# Nanobody variants against a MobB domain-containing protein

The target was a molybdopterin-guanine dinucleotide biosynthesis protein B (MobB) domain-containing protein from Paenibacillaceae.

Target sequence: MPTSIIQIVGFKNTGKTTLTAALVKQLAEAGCRVGTVKHDGHDFDIDHPGTDTWQHREAGAHKIAITSPHRTAIMEQRPTPLNELLQQFREMDWVIVEGFKQERYPKIVLIRKEEDEALVMQLEQVVAVASWYPVSFDGLPVFTVEDSAGMAAWIREERGKGAFVLEEPT

Starting nanobody, numbered sequentially along the chain: QLQLVESGGGLVQAGGSLRLSCTASGSVVLMGWFRQGPGKEREFVAVIVWNSSKSYYVDSVKGRFTISRDNAKNTLYLQMNSLKSEDTAVYYCAALGMEGYPLTRYWGKGTRVTVSS

Modelled complex:
């Protein structure tokens, strides 16, 4: 099966990371190879001061790799478009994308307040809603935010019908 | 294919009022209005959730604009009061239709609103 993609989107503090982690757990327990991509609108720091790779970065390296018998990390000192990042994940069964809400991949929208419901109209390719409170949309699946098992089962079922395919670049 | 037909745009003096209409040819999850002013990106204005009639607005229009629906006519309205020059834009009706999956957002052709000082 080709790689499948789904975005998890919503406003700040709607539980995107919690839901993403829960879906990763459900899919991995089902035997899927799962990748994740996260948008951070701010700078981030995964390395820490004093490590060899931190020193390489501070000296001006633009791309750094570190590998061990069990893990590899690659860090680039540039922004990378989502479509380019996703090409690194083609060997995965699933890629879960946290954020990037203006991108045009299938997405679950998290809503926590009634005004968040407007995102369903504002965003492209909304396939489901994960909600902190009771709500319904005729024609659109709605899950409570804690129902990660239900969401995982549902996205796997829809994948079996041909949904969520990460299209080949032309 | 969901079709959206808008009407009601025009030229109006600042402080005046206009009512926009949009008729949908099929079932919708939400309908709403976006606008694009001169030299600007398209921006969200208002939305109504069709089954619940809940409505939401961008802050700049709250208290001046009212979104509403007529189920029998499958028609969306935008009542625009206390119009300002910065409300000058092409207003687009949008709908999230119930047919197909993932659900598709459809756009009208737009109706021009010009607010003169």
């Amino acid at each position: 099966m080709p790689t499948s993609i789904i975005q998890i989107v919503g406003f700040k503090n709607t539980g995107k990371t919690t839901l993403t982690a829960a879906l990763v757990k459900q899919l991995a327990e089902a035997g899927c190879r799962v990748g994740t991509v996260k948008h951070d609108g701010h700078d981030f720091d995964i390395d820490h001061p004093g490590t060899d790779t931190w020193q390489h970065r501070e000296a001006g390296a633009h791309k750094i790799a570190i590998t061990s018998p069990h893990r590899t990390a690659i860090m680039e000192q540039r922004p990378t478009p989502l479509n380019e990042l996703l090409q690194q994940f083609r060997e995965m069964d699933w890629v879960i994308v946290e954020g990037f809400k203006q991108e045009r991949y299938p997405k679950i929208v998290l809503i926590r307040k009634e005004e968040d419901e407007a995102l369903v109209m504002q965003l492209e390719q909304v396939v489901a809603v994960a909600s902190w409170y009771p709500v319904s949309f005729d024609g659109l699946p709605v899950f409570t935010v804690e129902d990660s098992a239900g969401m995982a089962a549902w996205i796997r079922e829809e994948r079996g019908k041909g949904a969520f395919v990460l299209e080949e670049p032309t | 294919q969901l079709q959206l037909v808008e009407s009601g745009g025009g030229l109006v003096q600042a402080g005046g009022s206009l009512r926009l209409s949009c008729t949908a040819s099929g079932s919708v999850v939400l309908m709403g209005w976006f606008r694009q002013g001169p030299g600007k990106e398209r921006e969200f204005v208002a939305v109504i959730v069709w089954n619940s009639s809940k409505s939401y607005y961008v802050d700049s229009v709250k208290g001046r604009f009212t979104i509403s629906r007529d189920n029998a006519k499958n028609t969306l309205y935008l009542q625009m009061n206390s119009l300002k020059s910065e409300d000058t834009a092409v207003y687009y009706c949008a709908a999230l239709g119930m047919e197909g999956y993932p659900l598709t957002r459809y756009w009208g052709k737009g109706t021009r609103v010009t607010v003169s000082s």

Every structure and outcome below came from a computational model rather than from an experiment.

## 1. Y56→A

In the starting design, the first template, binder Y56 lay against target E114, E115 and E117, hydrogen-bonding to E117 and the E114 backbone. With alanine, predicted affinity fell. The model could not place the variant reliably; a methyl group probably covered too little of this helix.

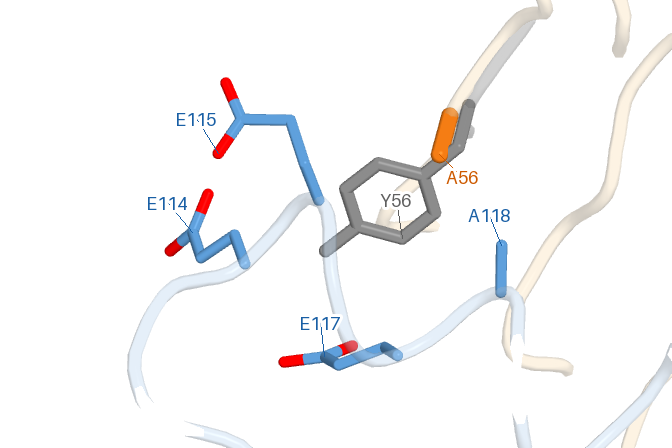
Y56→A near target E114, E115 and E117, with the old side chain gray, the new one orange and target residues blue. Only one of the repeated predictions is pictured each time, with dashes for its possible hydrogen bonds; the text goes by what most predictions agree on, which may be fewer bonds.

## 2. L30→W + M31→Q + A95→Y

Binder L30 rested on target V120 and M121, while binder M31 and A95 only grazed M121. The variant ranked far worse. No dependable complex emerged. Two added aromatic side chains may have crowded this region, although no mutation was tested alone.

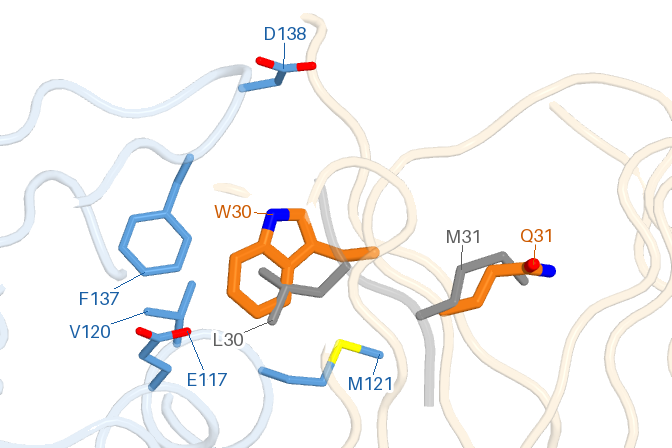
L30→W + M31→Q near target V120, M121 and F137.

## 3. V49→L + Y56→G

Binder V49 touched target F137, and binder Y56 met the target's helical glutamates. By the model, this pair was much less likely to bind. Its placement was uncertain. Glycine removed the tyrosine side chain altogether, and leucine may have fitted poorly against F137.

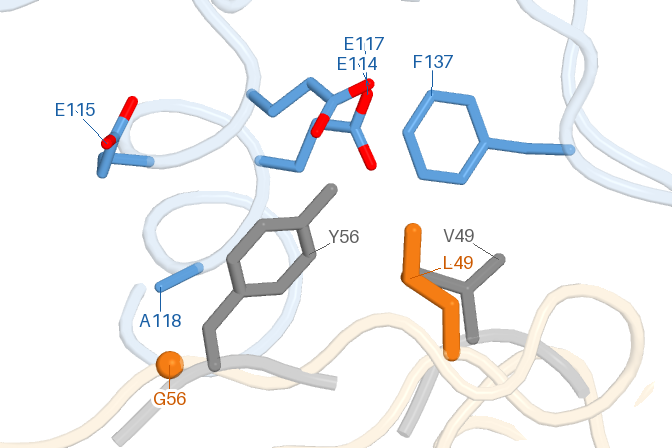
V49→L + Y56→G near target E114, E117 and F137.

## 4. L30→Y + Y101→W

Binder L30 covered target V120 and M121, and binder Y101 brushed target W154, E158 and F164. The variant underperformed in silico. W101 settled against W154 and E158, but Y30 kept only M121. Hydrogen bonds from binder N51 to target S136 and from binder Y56 to the target E114 backbone also disappeared, suggesting that the larger rings disturbed the fit elsewhere.

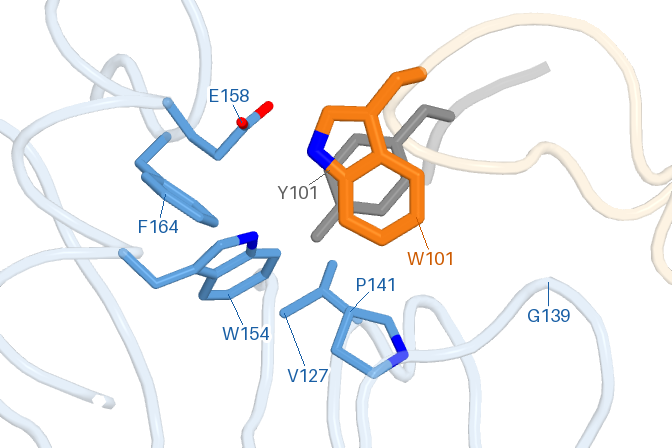
Y101→W near target W154, E158 and F164.

## 5. G32→M

Binder G32 lay just within reach of target M121. Predicted affinity dropped sharply with methionine. No reliable arrangement was found, but glycine's lack of a side chain plausibly left room needed for M121 or for the nanobody's own packing.

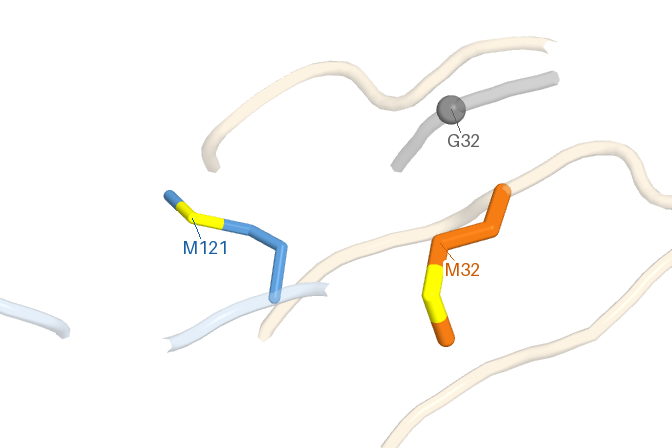
G32→M near target M121.

## 6. L30→M + L96→E + Y101→W

Target V120 and M121 met binder L30 closely and binder L96 faintly, while binder Y101 skimmed target W154, E158 and F164. The combination ranked far below the template. Its contacts could not be assigned. A charged glutamate beside a hydrophobic patch was a likely liability, since burying a carboxylate is costly, but its effect was not isolated.

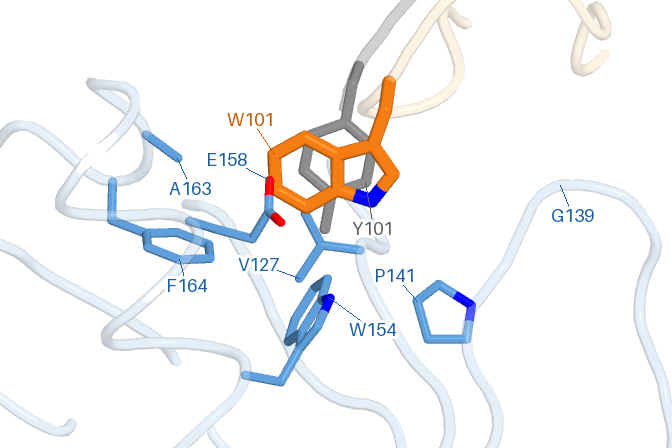
Y101→W near target P141, W154, E158 and F164.

## 7. L96→A

Binder L96 made only glancing contact with target V120 and M121. Alanine outperformed it in silico, and the variant became the template. A96 sat against M121. Binder L30 also reached target F137, binder P102 met target Q125, and binder L103 formed a main-chain hydrogen bond with target V126, although binder M98 left target D138. Trimming the side chain apparently let the surrounding surfaces seat more closely.

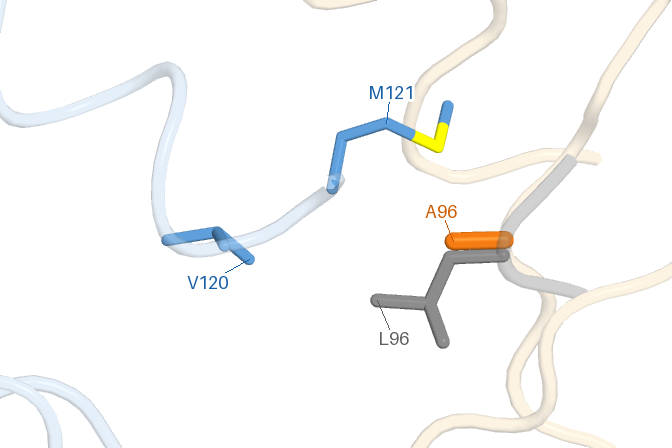
L96→A near target V120 and M121.

## 8. Y56→P

Binder Y56 still lay along target E114, E115 and E117 with its hydrogen bonds intact. Proline made modelled binding far less likely. There was no trustworthy complex to inspect. Besides removing the phenol, proline lacks a backbone NH and may have distorted the nanobody's strand.

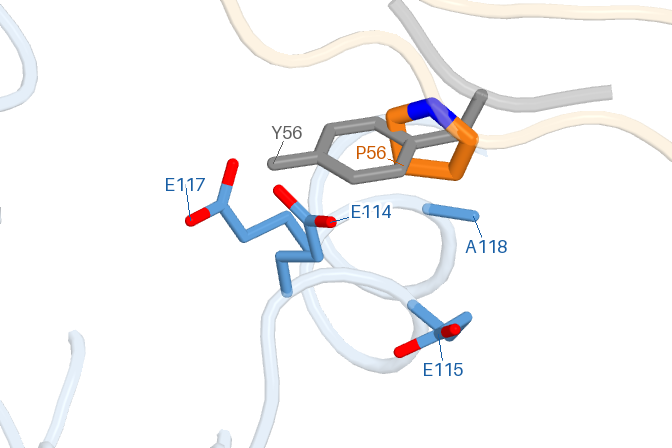
Y56→P near target E114, E115 and E117.

## 9. M98→L + R105→Y

Binder M98 touched target G139 and L140. Binder R105 leaned on target M121, hydrogen-bonded to the M121 and Q122 backbones, and formed a salt bridge with target E124. Predicted affinity fell steeply. The geometry was unresolved, but tyrosine could not have kept the salt bridge, a plausible part of the loss.

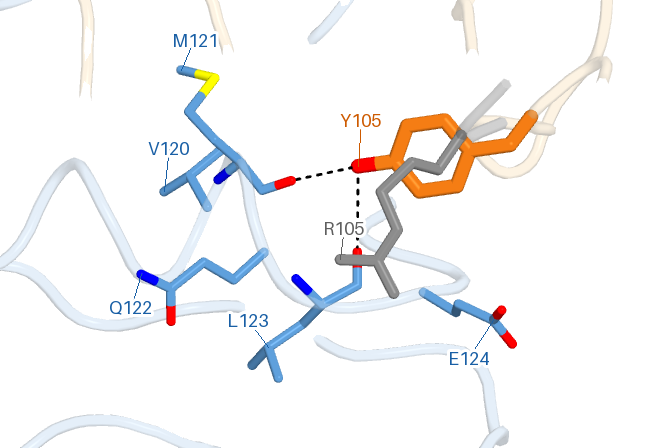
R105→Y near target M121, Q122 and E124.

## 10. V29→L + L103→W

Binder V29 rested on target F137, and binder L103 both touched target V126 and paired with its backbone. The variant ranked much worse. The nanobody shifted: W103 met target L140, and L29 scarcely reached target D138 and G139. Binder L30 lost target V120 and F137, and binder F34 lost target M121. The added bulk seemed to push the binder off its hydrophobic footing.

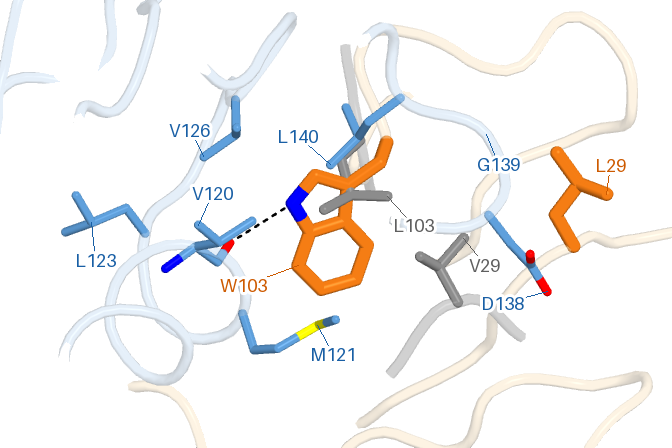
V29→L + L103→W near target V126, D138, G139 and L140.

## 11. A94→W + A96→I + P102→K

Target M121 touched binder A96 and, marginally, binder A94, while target Q125 met binder P102. This set underperformed heavily in silico. The model settled on no clear placement. Larger side chains near M121 may have taken away the room gained in step 7, though the lysine could also have contributed.

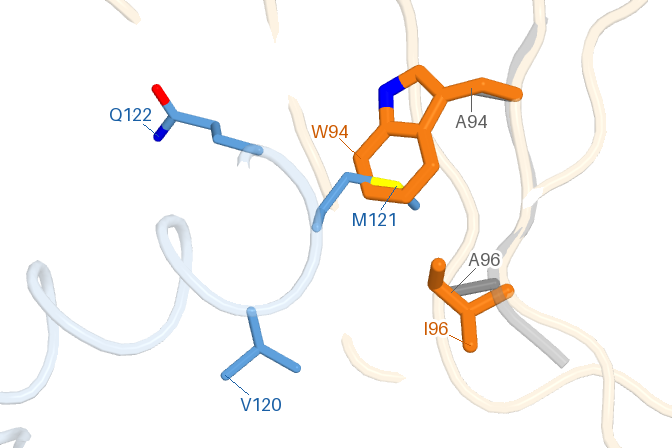
A94→W + A96→I, overlaid on the template's pose, near target V120, M121 and Q122.

## 12. R105→K

Binder R105 linked the target's M121 and Q122 backbones with its E124 carboxylate. The lysine variant ranked far worse. No contacts could be read with confidence, yet positive charge alone evidently did not suffice. Arginine's branched guanidinium can probably serve these acceptors together in a way that lysine's single amine cannot.

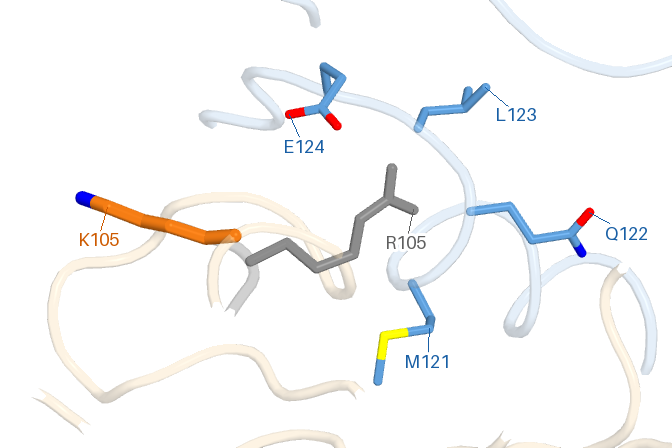
R105→K, overlaid on the template's pose, near target M121, Q122 and E124.

## 13. N51→K + A96→L + Y101→R

Binder N51 hydrogen-bonded to target S136 and D138, binder A96 touched target M121, and binder Y101 lay on target P141 and W154. Predicted affinity declined. K51 and R101 formed salt bridges with target D138 and E158, respectively, but binder L30 lost target F137 and binder L103 lost its bond to target V126. Both contacts had arrived with A96, so restoring leucine probably undid them.

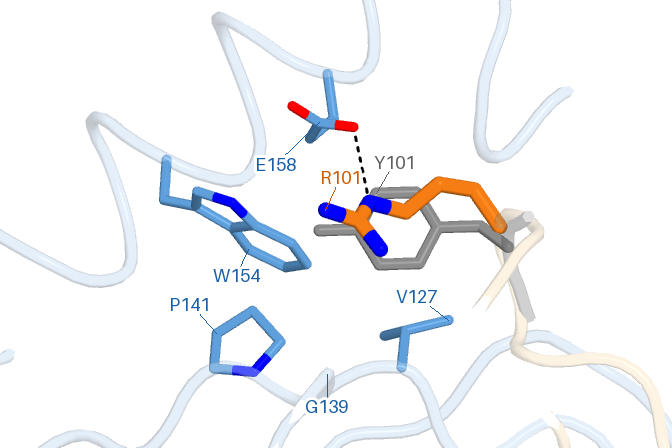
Y101→R near target P141, W154 and E158.

## 14. L30→M + M98→L + P102→A

Binder L30 spanned target V120, M121 and F137; binder M98 met target G139 and L140; binder P102 touched target Q125. The model judged the variant more likely to bind, and it became the template. M30 and A102 kept their predecessors' partners, while L98 kept only G139. Binder A96 lost target M121. Binder Y101 left target W154 for target P106, A163 and a hydrogen bond to the F164 backbone. This loop adjustment may explain the gain, which could not be credited to any one mutation.

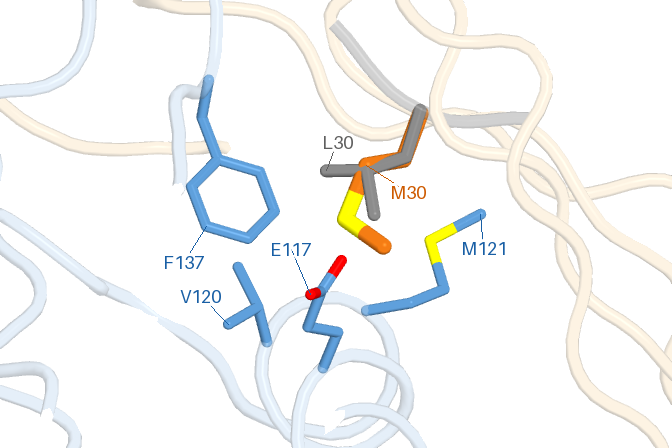
L30→M near target V120, M121 and F137.

## 15. R105→Y

Binder R105 bonded to the target M121 and Q122 backbones and paired with target E124. Tyrosine, now introduced alone, greatly lowered predicted affinity. It lay against target L123 and E124 and hydrogen-bonded to the V120 and L123 backbones. The salt bridge vanished, as did bonds from binder Y101 to target F164 and binder L103 to target Q125. A neutral ring apparently could not replace arginine's combination of charge and geometry.

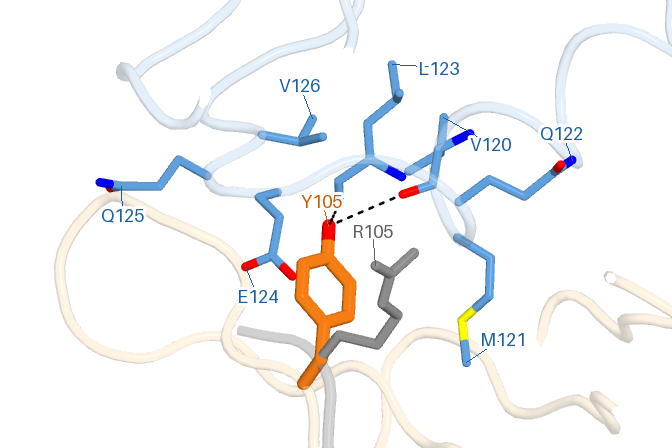
R105→Y near target V120, L123 and E124.

## 16. L103→P

Binder L103 made main-chain hydrogen bonds with target Q125 and V126 and nestled against target V126 and L140. The proline variant ranked far lower. It gave no credible complex. Proline cannot donate a backbone hydrogen bond, and its rigid ring likely disrupted the pairing.

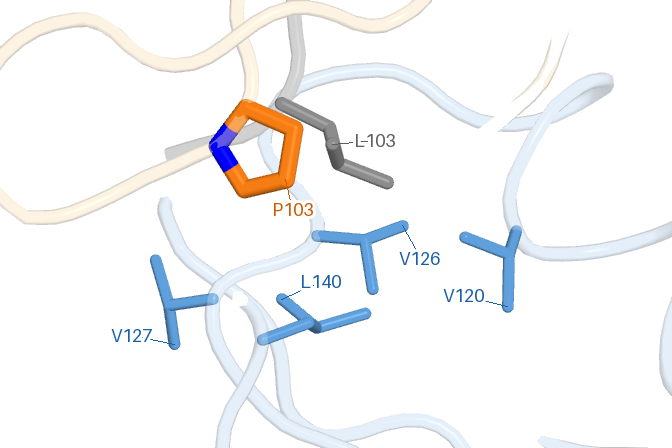
L103→P near target V126 and L140.

## 17. Y56→T

Binder Y56 retained its packing and hydrogen bonds among target E114, E115 and E117. Predicted affinity was essentially unchanged, and the template kept tyrosine. T56 touched target A118 instead, and binder K54 gained packing against target E114. The tyrosine's bonds thus seemed replaceable. Threonine, which suits β-strands, may have offered support and contact that alanine, glycine and proline did not.

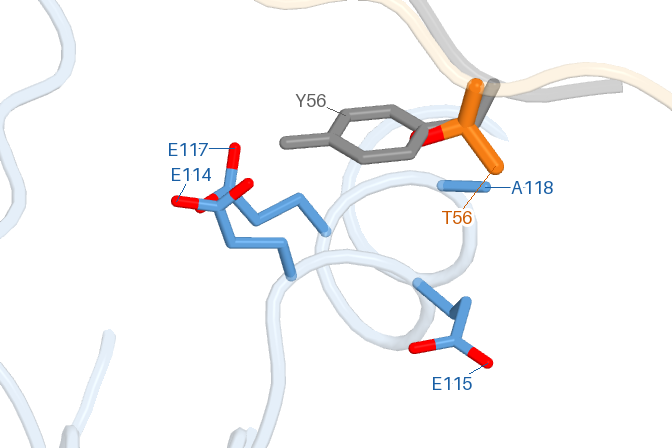
Y56→T near target E114, E117 and A118.

## 18. G97→R + L98→M

Binder G97 had no persistent partner on the target, and binder L98 touched target G139. Predicted affinity rose, and both mutations were kept. The restored M98 reached target L140 as well as G139, which may have helped. R97 made no lasting contact, so the interface did not explain any contribution it made.

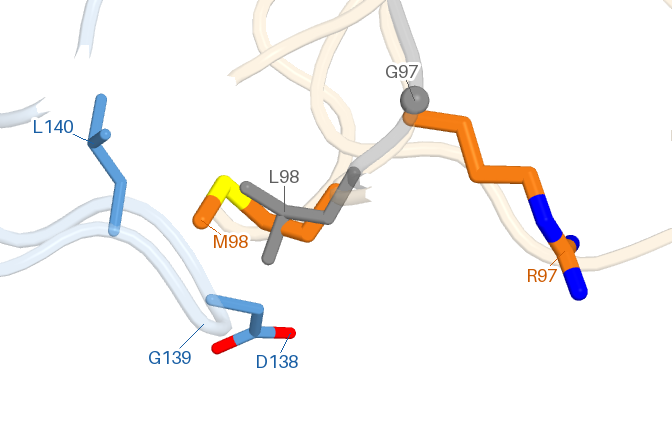
G97→R + L98→M near target D138, G139 and L140.

## What the predictions favored

The best design came from step 18. It carried L30→M + L96→A + G97→R + P102→A, ranked far above the start and had a confidently predicted interface.

Final sequence: QLQLVESGGGLVQAGGSLRLSCTASGSVVMMGWFRQGPGKEREFVAVIVWNSSKSYYVDSVKGRFTISRDNAKNTLYLQMNSLKSEDTAVYYCAAARMEGYALTRYWGKGTRVTVSS

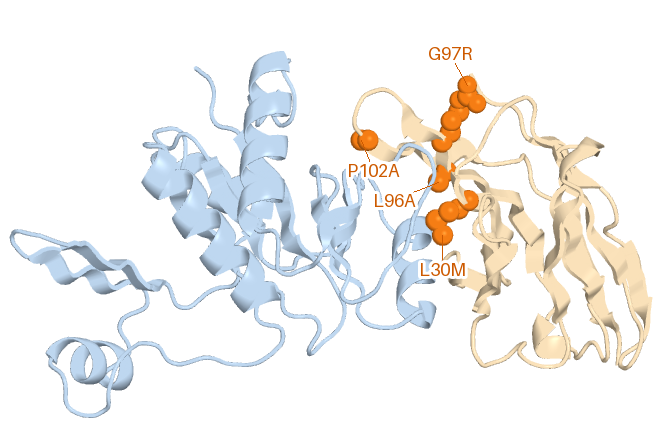
The final complex, with the target pale blue, the binder pale orange and side chains that differ from the start as orange spheres.

The predictions favored a close-fitting hydrophobic center. Binder M30, F34, F44 and V47 covered the target helix around M121, while binder V29 and V49 met target F137. Small residues at binder positions 32 and 96 appeared to leave room for that fit.

Along the binder's long loop, the preferred arrangement had M98 against target G139 and L140, Y101 against target P106, V127, A163 and F164, and L103 paired with the target V126 backbone. Binder position 105 called for arginine, which engaged target E124 and the neighboring backbone together. At the rim, binder N51 hydrogen-bonded to target S136 and D138, and binder K54 offered positive charge to target E114 and E117. Binder position 56 accepted tyrosine or threonine.

The model disfavored variants with extra bulk or negative charge near target M121, proline at binder 56 or 103, very small residues at binder 56, and lysine or tyrosine at binder 105. New salt bridges or aromatic contacts at the edge did not rescue designs that gave up contacts at the center.